Substitutions in a minibinder against a DUF1934 protein

The target was a DUF1934 domain-containing protein from Eubacteriales.

Target sequence: MEENVKISIVGMQESADGDAVEMITTGQYREKDGKLYLSYIDNLLDTENPVKTLIKADGDLVSIIRYGQKNTHLLFEKGVSHIVPYETPFGYMEVISHTQDVSLTPLEGGFDLKIDYQIELNRSDLGRNQLHVVAVPLKKDGSV

Starting binder sequence: SPEEDRLLLRLARAAFALFILIAPPSELDKQLARFLERHPGIGFGDLSADDYDEIFAAVLRVALEKSEESGSPQKVRVRVR

The two are predicted to dock like this:
Amino acid sequence: MEENVKISIVGMQESADGDAVEMITTGQYREKDGKLYLSYIDNLLDTENPVKTLIKADGDLVSIIRYGQKNTHLLFEKGVSHIVPYETPFGYMEVISHTQDVSLTPLEGGFDLKIDYQIELNRSDLGRNQLHVVAVPLKKDGSV
Amino acid sequence: SPEEDRLLLRLARAAFALFILIAPPSELDKQLARFLERHPGIGFGDLSADDYDEIFAAVLRVALEKSEESGSPQKVRVRVR
């Protein structure tokens, strides 16, 4: 089943007293073979080179995959560290994610996902953060 | 404004995962290049956490400006408690 959804994505540092950055967009939600899929197209900063983002939840194993001029794959699973080389014109940034928790709550036609994680970037510790993704169905006739 | 700059720096790390999710690679590369041009004594492999905060804050500033300018279906905003 595939459904049009409103998507809220919030980034929050653990020590930030509730201050957060939020992105709101629309996309597609699908359930298949017991897995949850959320996709959207990101063209805010570069309309000529859009990026498709896929968030795949297989239970508490979550992949965030971006397709575009560059492809990236982030993996989140409680207690697991994942290393991703991120290519730049100056070389690779080594992105290491350490996942403390993944909380997925299925909703009718969407989901509520929280990922608590820590990022290291080229050996620099960027601290603990939360990513909060909520997808809910768009209302009928509100899909304009 | 200096208050907006301090807010953006404070939010830079909170925005990092969002910028992996919402920012095209070209904008991150652009702000990285601009940072290195402004700091010629700092090599790419020697960037500190504070340096990354400045780079990510610059990406966030562009995202906020673009969100305000366009009728884009994507909106980016900060929430302050």

All structures were computed, so every effect on binding described here is a prediction and not a measurement.

The first design, A17→Q/F56→Y/R79→I, left predicted affinity about the same. In the binder's first helix, A17 had rested against target Y117, whereas glutamine hydrogen-bonded to both Y117 and N129. Y56 kept the contact with target L121, and I79 added packing against target A20 and E22. Despite the extra contacts, the starting binder remained the parent sequence.

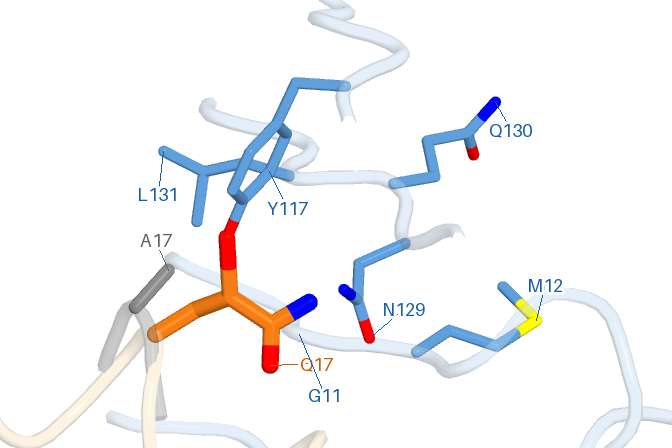
A17→Q near target G11, Y117 and N129, with the old side chain in gray, the new one in orange and target residues in blue. Only one of the repeated predictions is pictured each time, with dashes for its possible hydrogen bonds; the text counts only contacts that most of the models share.

With E27→Q/S48→F/V80→A, there was no clear predicted gain or loss. Binder Q27 lay against target L45 as glutamate had, suggesting that the charge was dispensable. Positions 48 and 80 only grazed the target before and after substitution.

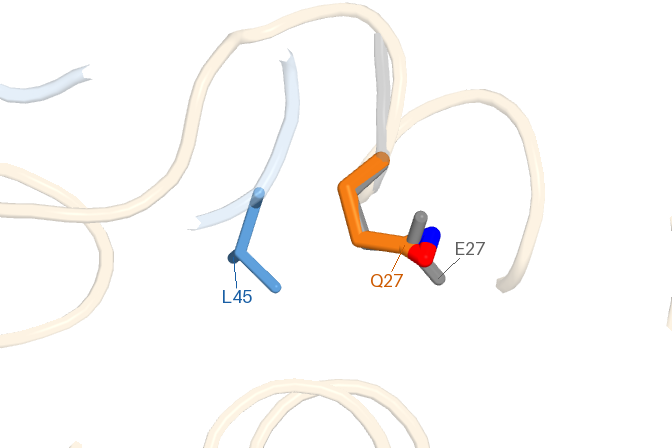
E27→Q beside target L45.

L11→F produced a comparable predicted binder. Leucine and phenylalanine both covered target D19, A20 and V21, so this site on the first helix appeared to accept either hydrophobic side chain.

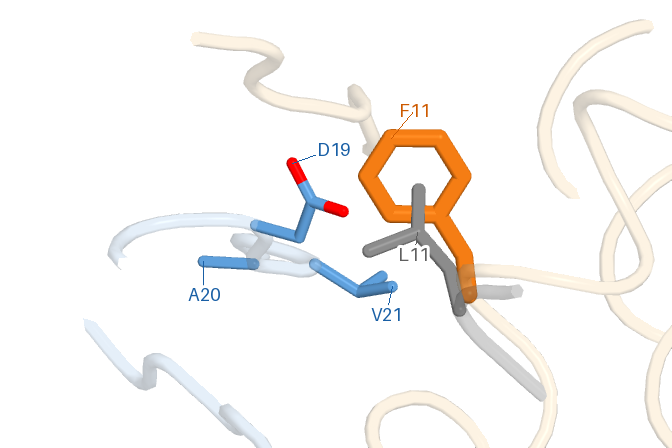
L11→F with target D19, A20 and V21.

Predicted affinity held steady with A63→E/R77→Q/R81→Q. Binder R77 had formed a salt bridge to target E22, and glutamine replaced it with a hydrogen bond while preserving the backbone pairing between the strands. E63 still touched target L45, and Q81 kept a backbone hydrogen bond to target D19. Neither arginine seemed essential.

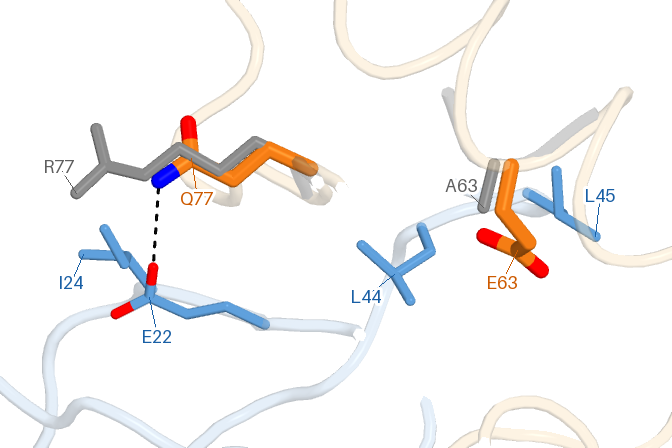
R77→Q and A63→E near target E22, I24, L44 and L45.

I20→D/E27→A/Q74→F made little difference to predicted affinity. Binder D20 gave up packing on target L74 and formed a salt bridge with target R66, while A27 stayed against target L45. Binder Q74 had hydrogen-bonded to the backbone of target N43 and L44. Phenylalanine could not, but its added packing on target M23 and Y40 may have compensated.

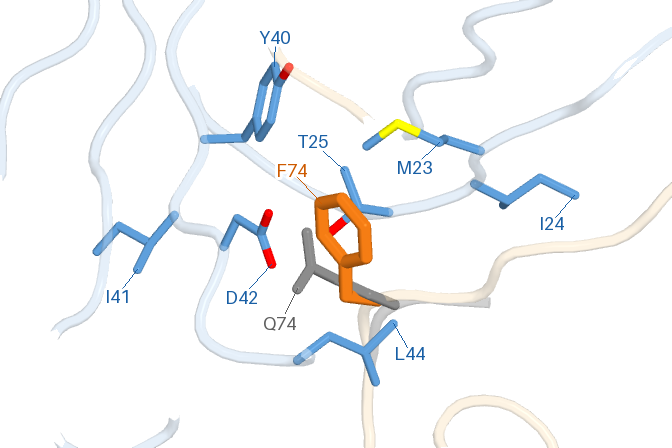
Q74→F among target M23, T25, Y40, D42 and L44.

The design R13→N/Q74→L/V80→Q was also level with the parent sequence in predicted affinity. Binder N13 stayed against target Q13 and L126 and added hydrogen bonds, while Q80 made no consistent contact. Leucine at binder position 74 exchanged the glutamine's hydrogen bonds for packing on target V21, M23 and L44 in a shifted pose.

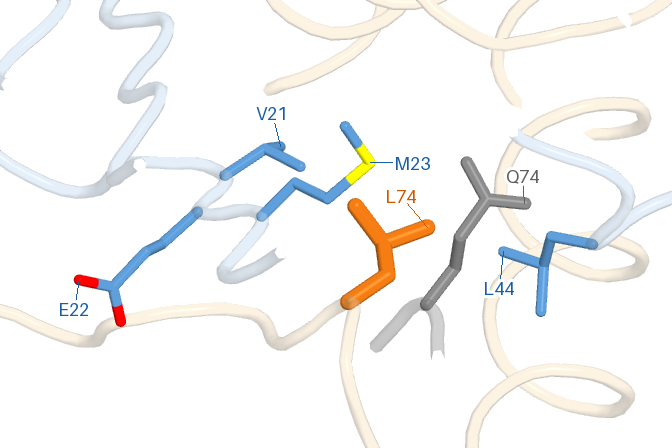
Q74→L near target V21, M23 and L44, with the old binder superimposed on the new pose.

I20→V/A23→S/P24→A gave a predicted gain. These positions lie at the end of the binder's first helix and in the following loop. V20 packed on target Y86, where isoleucine had touched target L74. S23 offered a side-chain hydroxyl to target D42, previously bonded through the alanine backbone, and A24 retained contact with target L45. Binder I22 now reached target I64. The hydroxyl and the removal of a rigid proline may have helped the turn settle, although their effects were not separated. This design became the parent sequence.

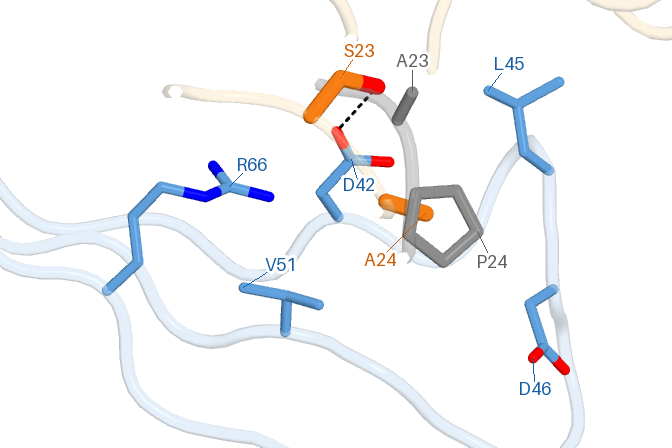
A23→S and P24→A near target D42, L45, D46, V51 and R66.

P73→D left predicted affinity essentially unchanged. In the loop before the binder's strand, proline and aspartate both merely brushed the target around I24 and T25, and the new carboxylate found no steady partner.

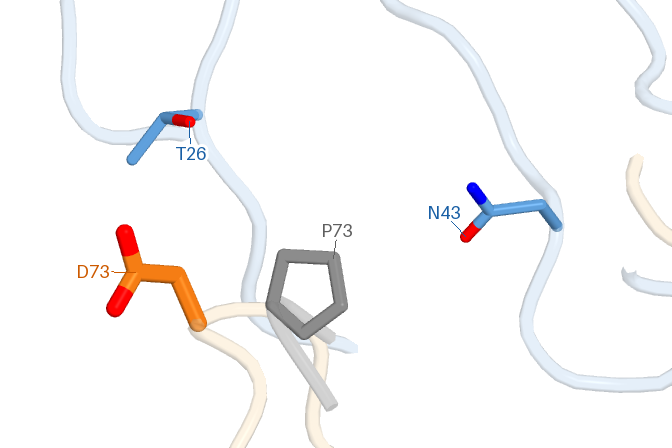
P73→D near target T26 and N43.

A17→V/I22→T/R81→N yielded an equivalent predicted binder. Valine filled more space than alanine and packed on target Y117 and I119. Binder I22 had contacted the hydrophobic target residues I9, I64 and L131, of which threonine kept only I64. N81 added a hydrogen bond to the backbone of target D17. Opposing effects could have cancelled.

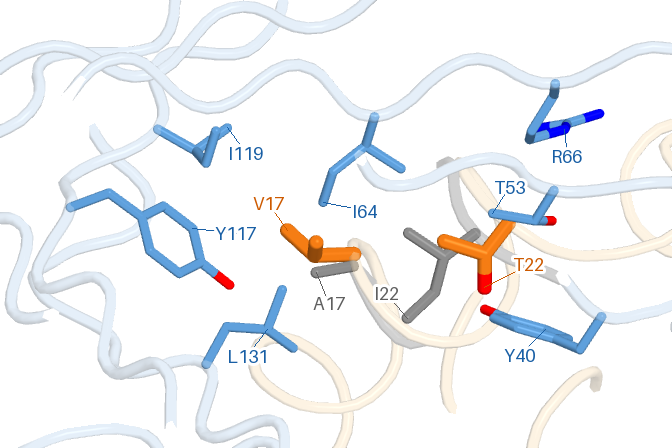
I22→T and A17→V near target Y40, I64, Y117, I119 and L131.

On its own, I22→T caused no appreciable change in predicted affinity. The smaller, more polar threonine lost the packing on target I9, I64 and L131 and only skimmed Y40, T53 and R66. The contacts do not explain why this was tolerated.

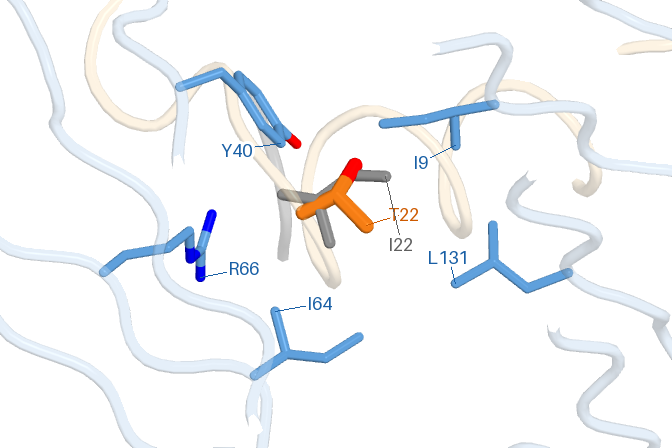
I22→T with target I9, Y40, I64, R66 and L131.

Predicted affinity fell with A14→Y/L18→F/Q74→Y. Binder A14 had sat against target G11 and M12, but tyrosine left G11 and lay across M12, Q13 and A20. F18 lost the leucine's contact with target I9. Y74 traded hydrogen bonds to the target backbone for broader packing and a bond to target D42. Since phenylalanine had been tolerated at 74, crowding of the first helix against the target sheet was a plausible, though unisolated, cause. The parent sequence was retained.

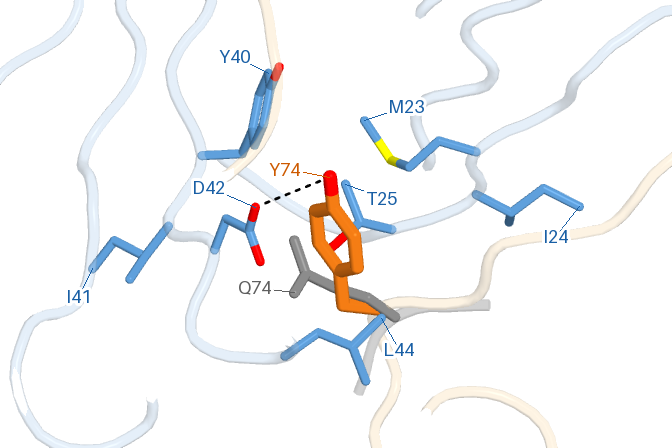
Q74→Y among target M23, T25, Y40, D42 and L44.

V20→Y brought neither a predicted gain nor a loss. The valine's packing on target Y86 gave way to a backbone hydrogen bond to target R66, and the ring made no steady contact. Binder position 20 appeared permissive.

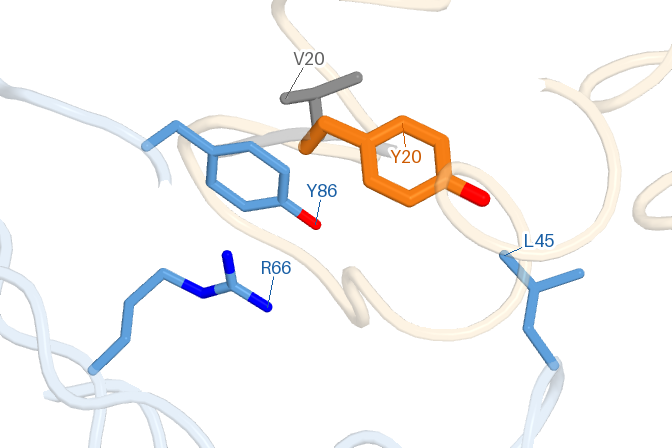
V20→Y near target L45, R66 and Y86.

I22→T/A49→H/S67→F was a poorer predicted binder and was set aside. T22 lost contact with target I9 and I64. In the binder's third helix, H49 gained a hydrogen bond to target S124, while F67 found no stable partner where serine had grazed target L44. Because I22→T alone had been neutral, the loss probably involved the larger helix residues or the combination.

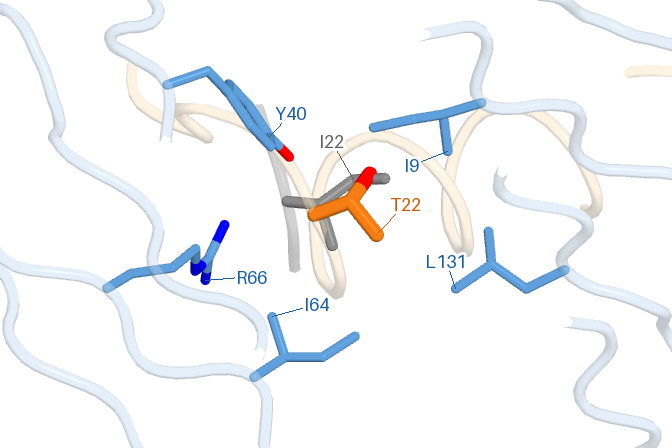
I22→T alongside target I9, Y40, I64, R66 and L131.

For L11→F/L32→F/K75→L, predicted affinity stayed close to that of the parent sequence. Binder F11 again matched the leucine's contacts. F32 kept target F90 and exchanged T88 for M93. L75 added packing on target I24 and preserved the backbone pairing with it, which does not require a lysine side chain.

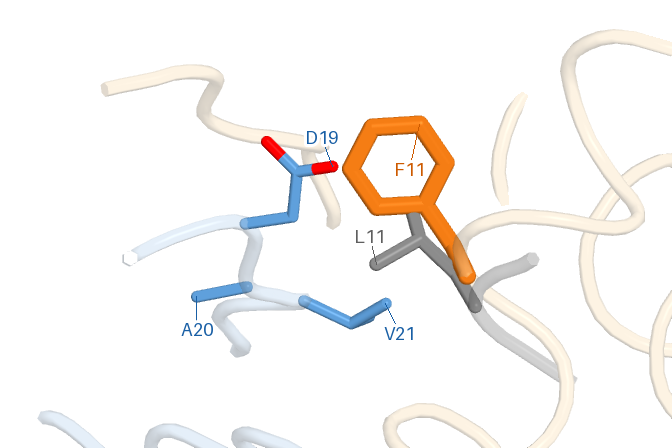
L11→F against target D19, A20 and V21.

Predicted affinity rose with D29→Y. In the binder's second helix, aspartate had formed a salt bridge with target K70 and touched P89. Tyrosine gave up the bridge, packed on target T88 and P89, and hydrogen-bonded to the backbone of target E87. Binder L21 also gained contact with target Y86. A ring that covers surface and carries a hydroxyl evidently suited this site better than a charge, perhaps because exposed salt bridges compete with water. The substitution joined the parent sequence.

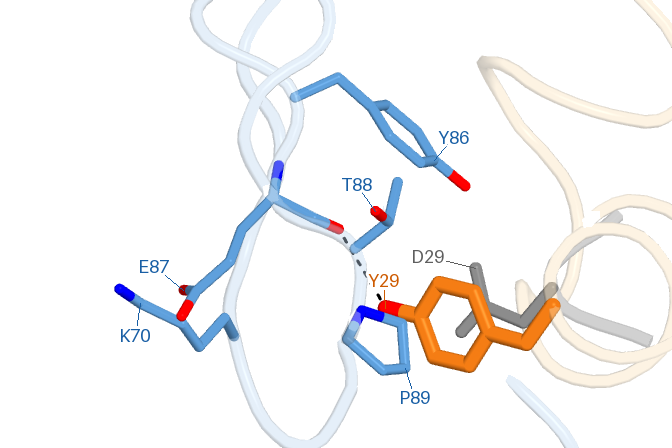
D29→Y with target K70, Y86, E87, T88 and P89.

K66→W resulted in a predicted loss and was not kept. Both side chains packed on target L44 and L45, but with tryptophan, binder V62 lost target L45, and binder F19 and V76 lost target M23. The rigid indole may have displaced neighbors that the flexible lysine accommodated.

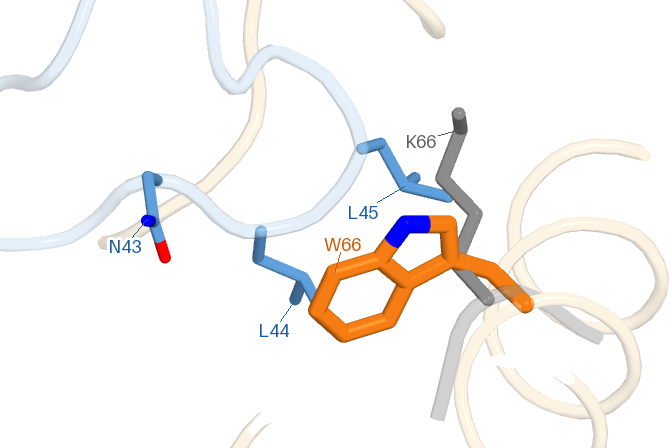
K66→W beside target N43, L44 and L45.

With R13→W/F19→M/R81→H, predicted affinity fell sharply. Binder W13 added target L121 to the arginine's contacts, and H81 kept those of R81. Binder F19 had spanned target V21, M23 and L45, whereas methionine touched only L45. Binder L21 also lost target Y86 and V95. Removing the ring at 19 may have loosened the helix's fit, though the bulk of W13 could have contributed. The parent sequence stood.

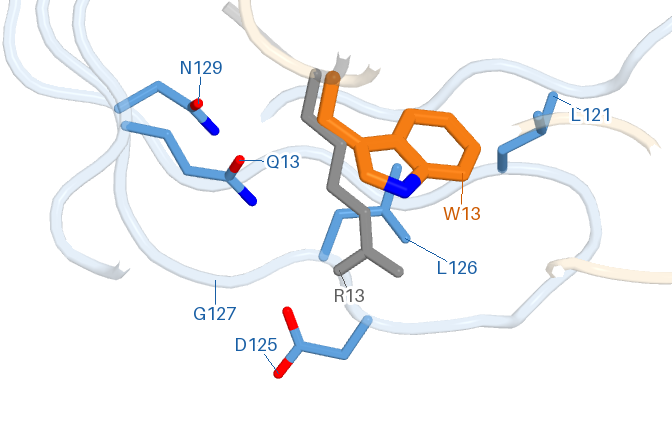
R13→W near target Q13, L121, D125 and L126.

F16→I/A24→L/A63→G was a much poorer predicted binder. Binder F16 had packed on target V95 and I119, but isoleucine met target V21 in an altered pose, and binder L11 and R13 lost contacts. Positions 24 and 63 touched the target only lightly before and after. Loss of the aromatic anchor, extra bulk in the turn or a helix-weakening glycine could each have been responsible. None was carried forward.

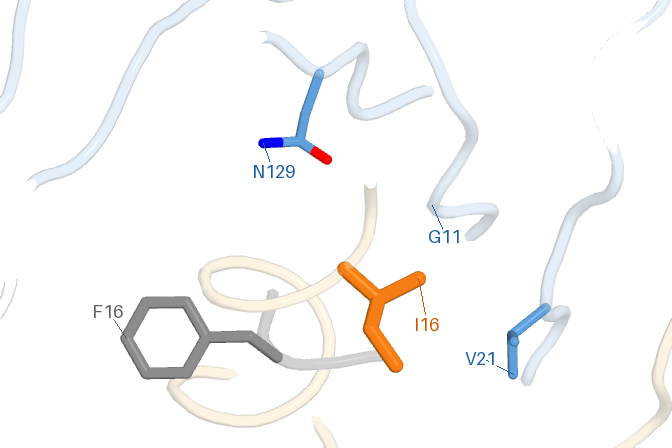
F16→I near target G11, V21 and N129, with the old binder superimposed on the new pose.

A14→S/A17→V/P73→D produced a predicted gain and became the parent sequence. Binder A14 had contacted target M12. Serine, still small, also reached target G11 and hydrogen-bonded to the backbone of Q13. V17 packed on target Y117 and L131, where alanine had barely reached Y117. D73 now hydrogen-bonded to target N43. P73→D and a design containing A17→V had been neutral in an earlier background, so the gain may have come from S14 or from the substitutions acting together.

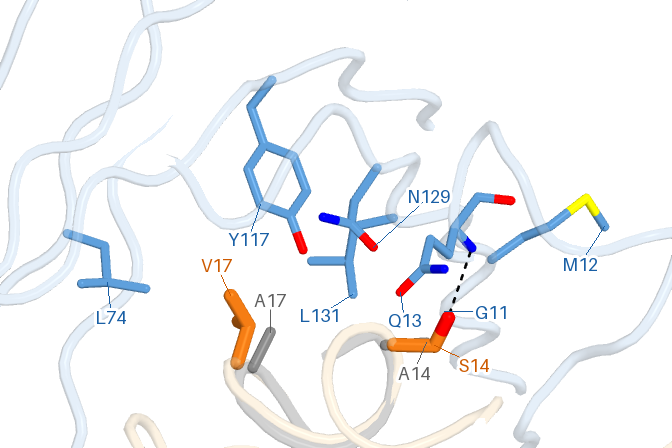
A14→S and A17→V near target G11, M12, Q13, Y117 and L131.

This design was the best overall and a far better predicted binder than the starting sequence. It carried A14→S/A17→V/I20→V/A23→S/P24→A/D29→Y/P73→D.

Final binder sequence: SPEEDRLLLRLARSAFVLFVLISAPSELYKQLARFLERHPGIGFGDLSADDYDEIFAAVLRVALEKSEESGSDQKVRVRVR

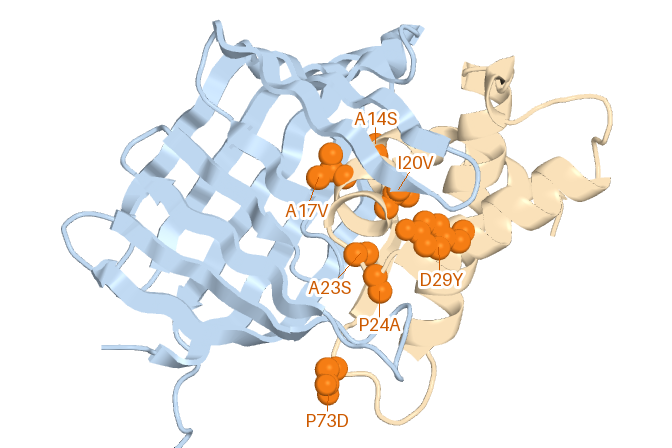
The final complex, with the target in pale blue, the binder in pale orange and the substituted side chains as orange spheres.

Against this target, the predictions favor a closely fitted hydrophobic helix lying on the sheet. Binder F16 covered target V95 and I119, L18 met target I9 and M23, F19 covered target V21 and M23, and L21 reached target L74, Y86 and V95. The best design paired these with a small polar residue at binder position 14, a modest hydrophobic one at 17, and serine and alanine at 23 and 24, with the serine bonded to target D42.

In the second helix, the predictions favor tyrosine at binder position 29 against target E87 to P89, the only gain traced to a single substitution. Nearby binder L32, L36 and F44 packed on target F90. The binder's strand paired with target A20, E22 and I24 through its backbone and tolerated varied side chains, as did binder positions 11, 20 and 27.

The predictions disfavor tryptophan at binder position 66. With less certainty, since the substitutions came in groups, they also argue against large rings at 13, 14, 18, 49 or 67, replacing the phenylalanines at 16 and 19, and leucine at 24 combined with glycine at 63. Added contacts were of little predicted value when the established hydrophobic packing was disturbed.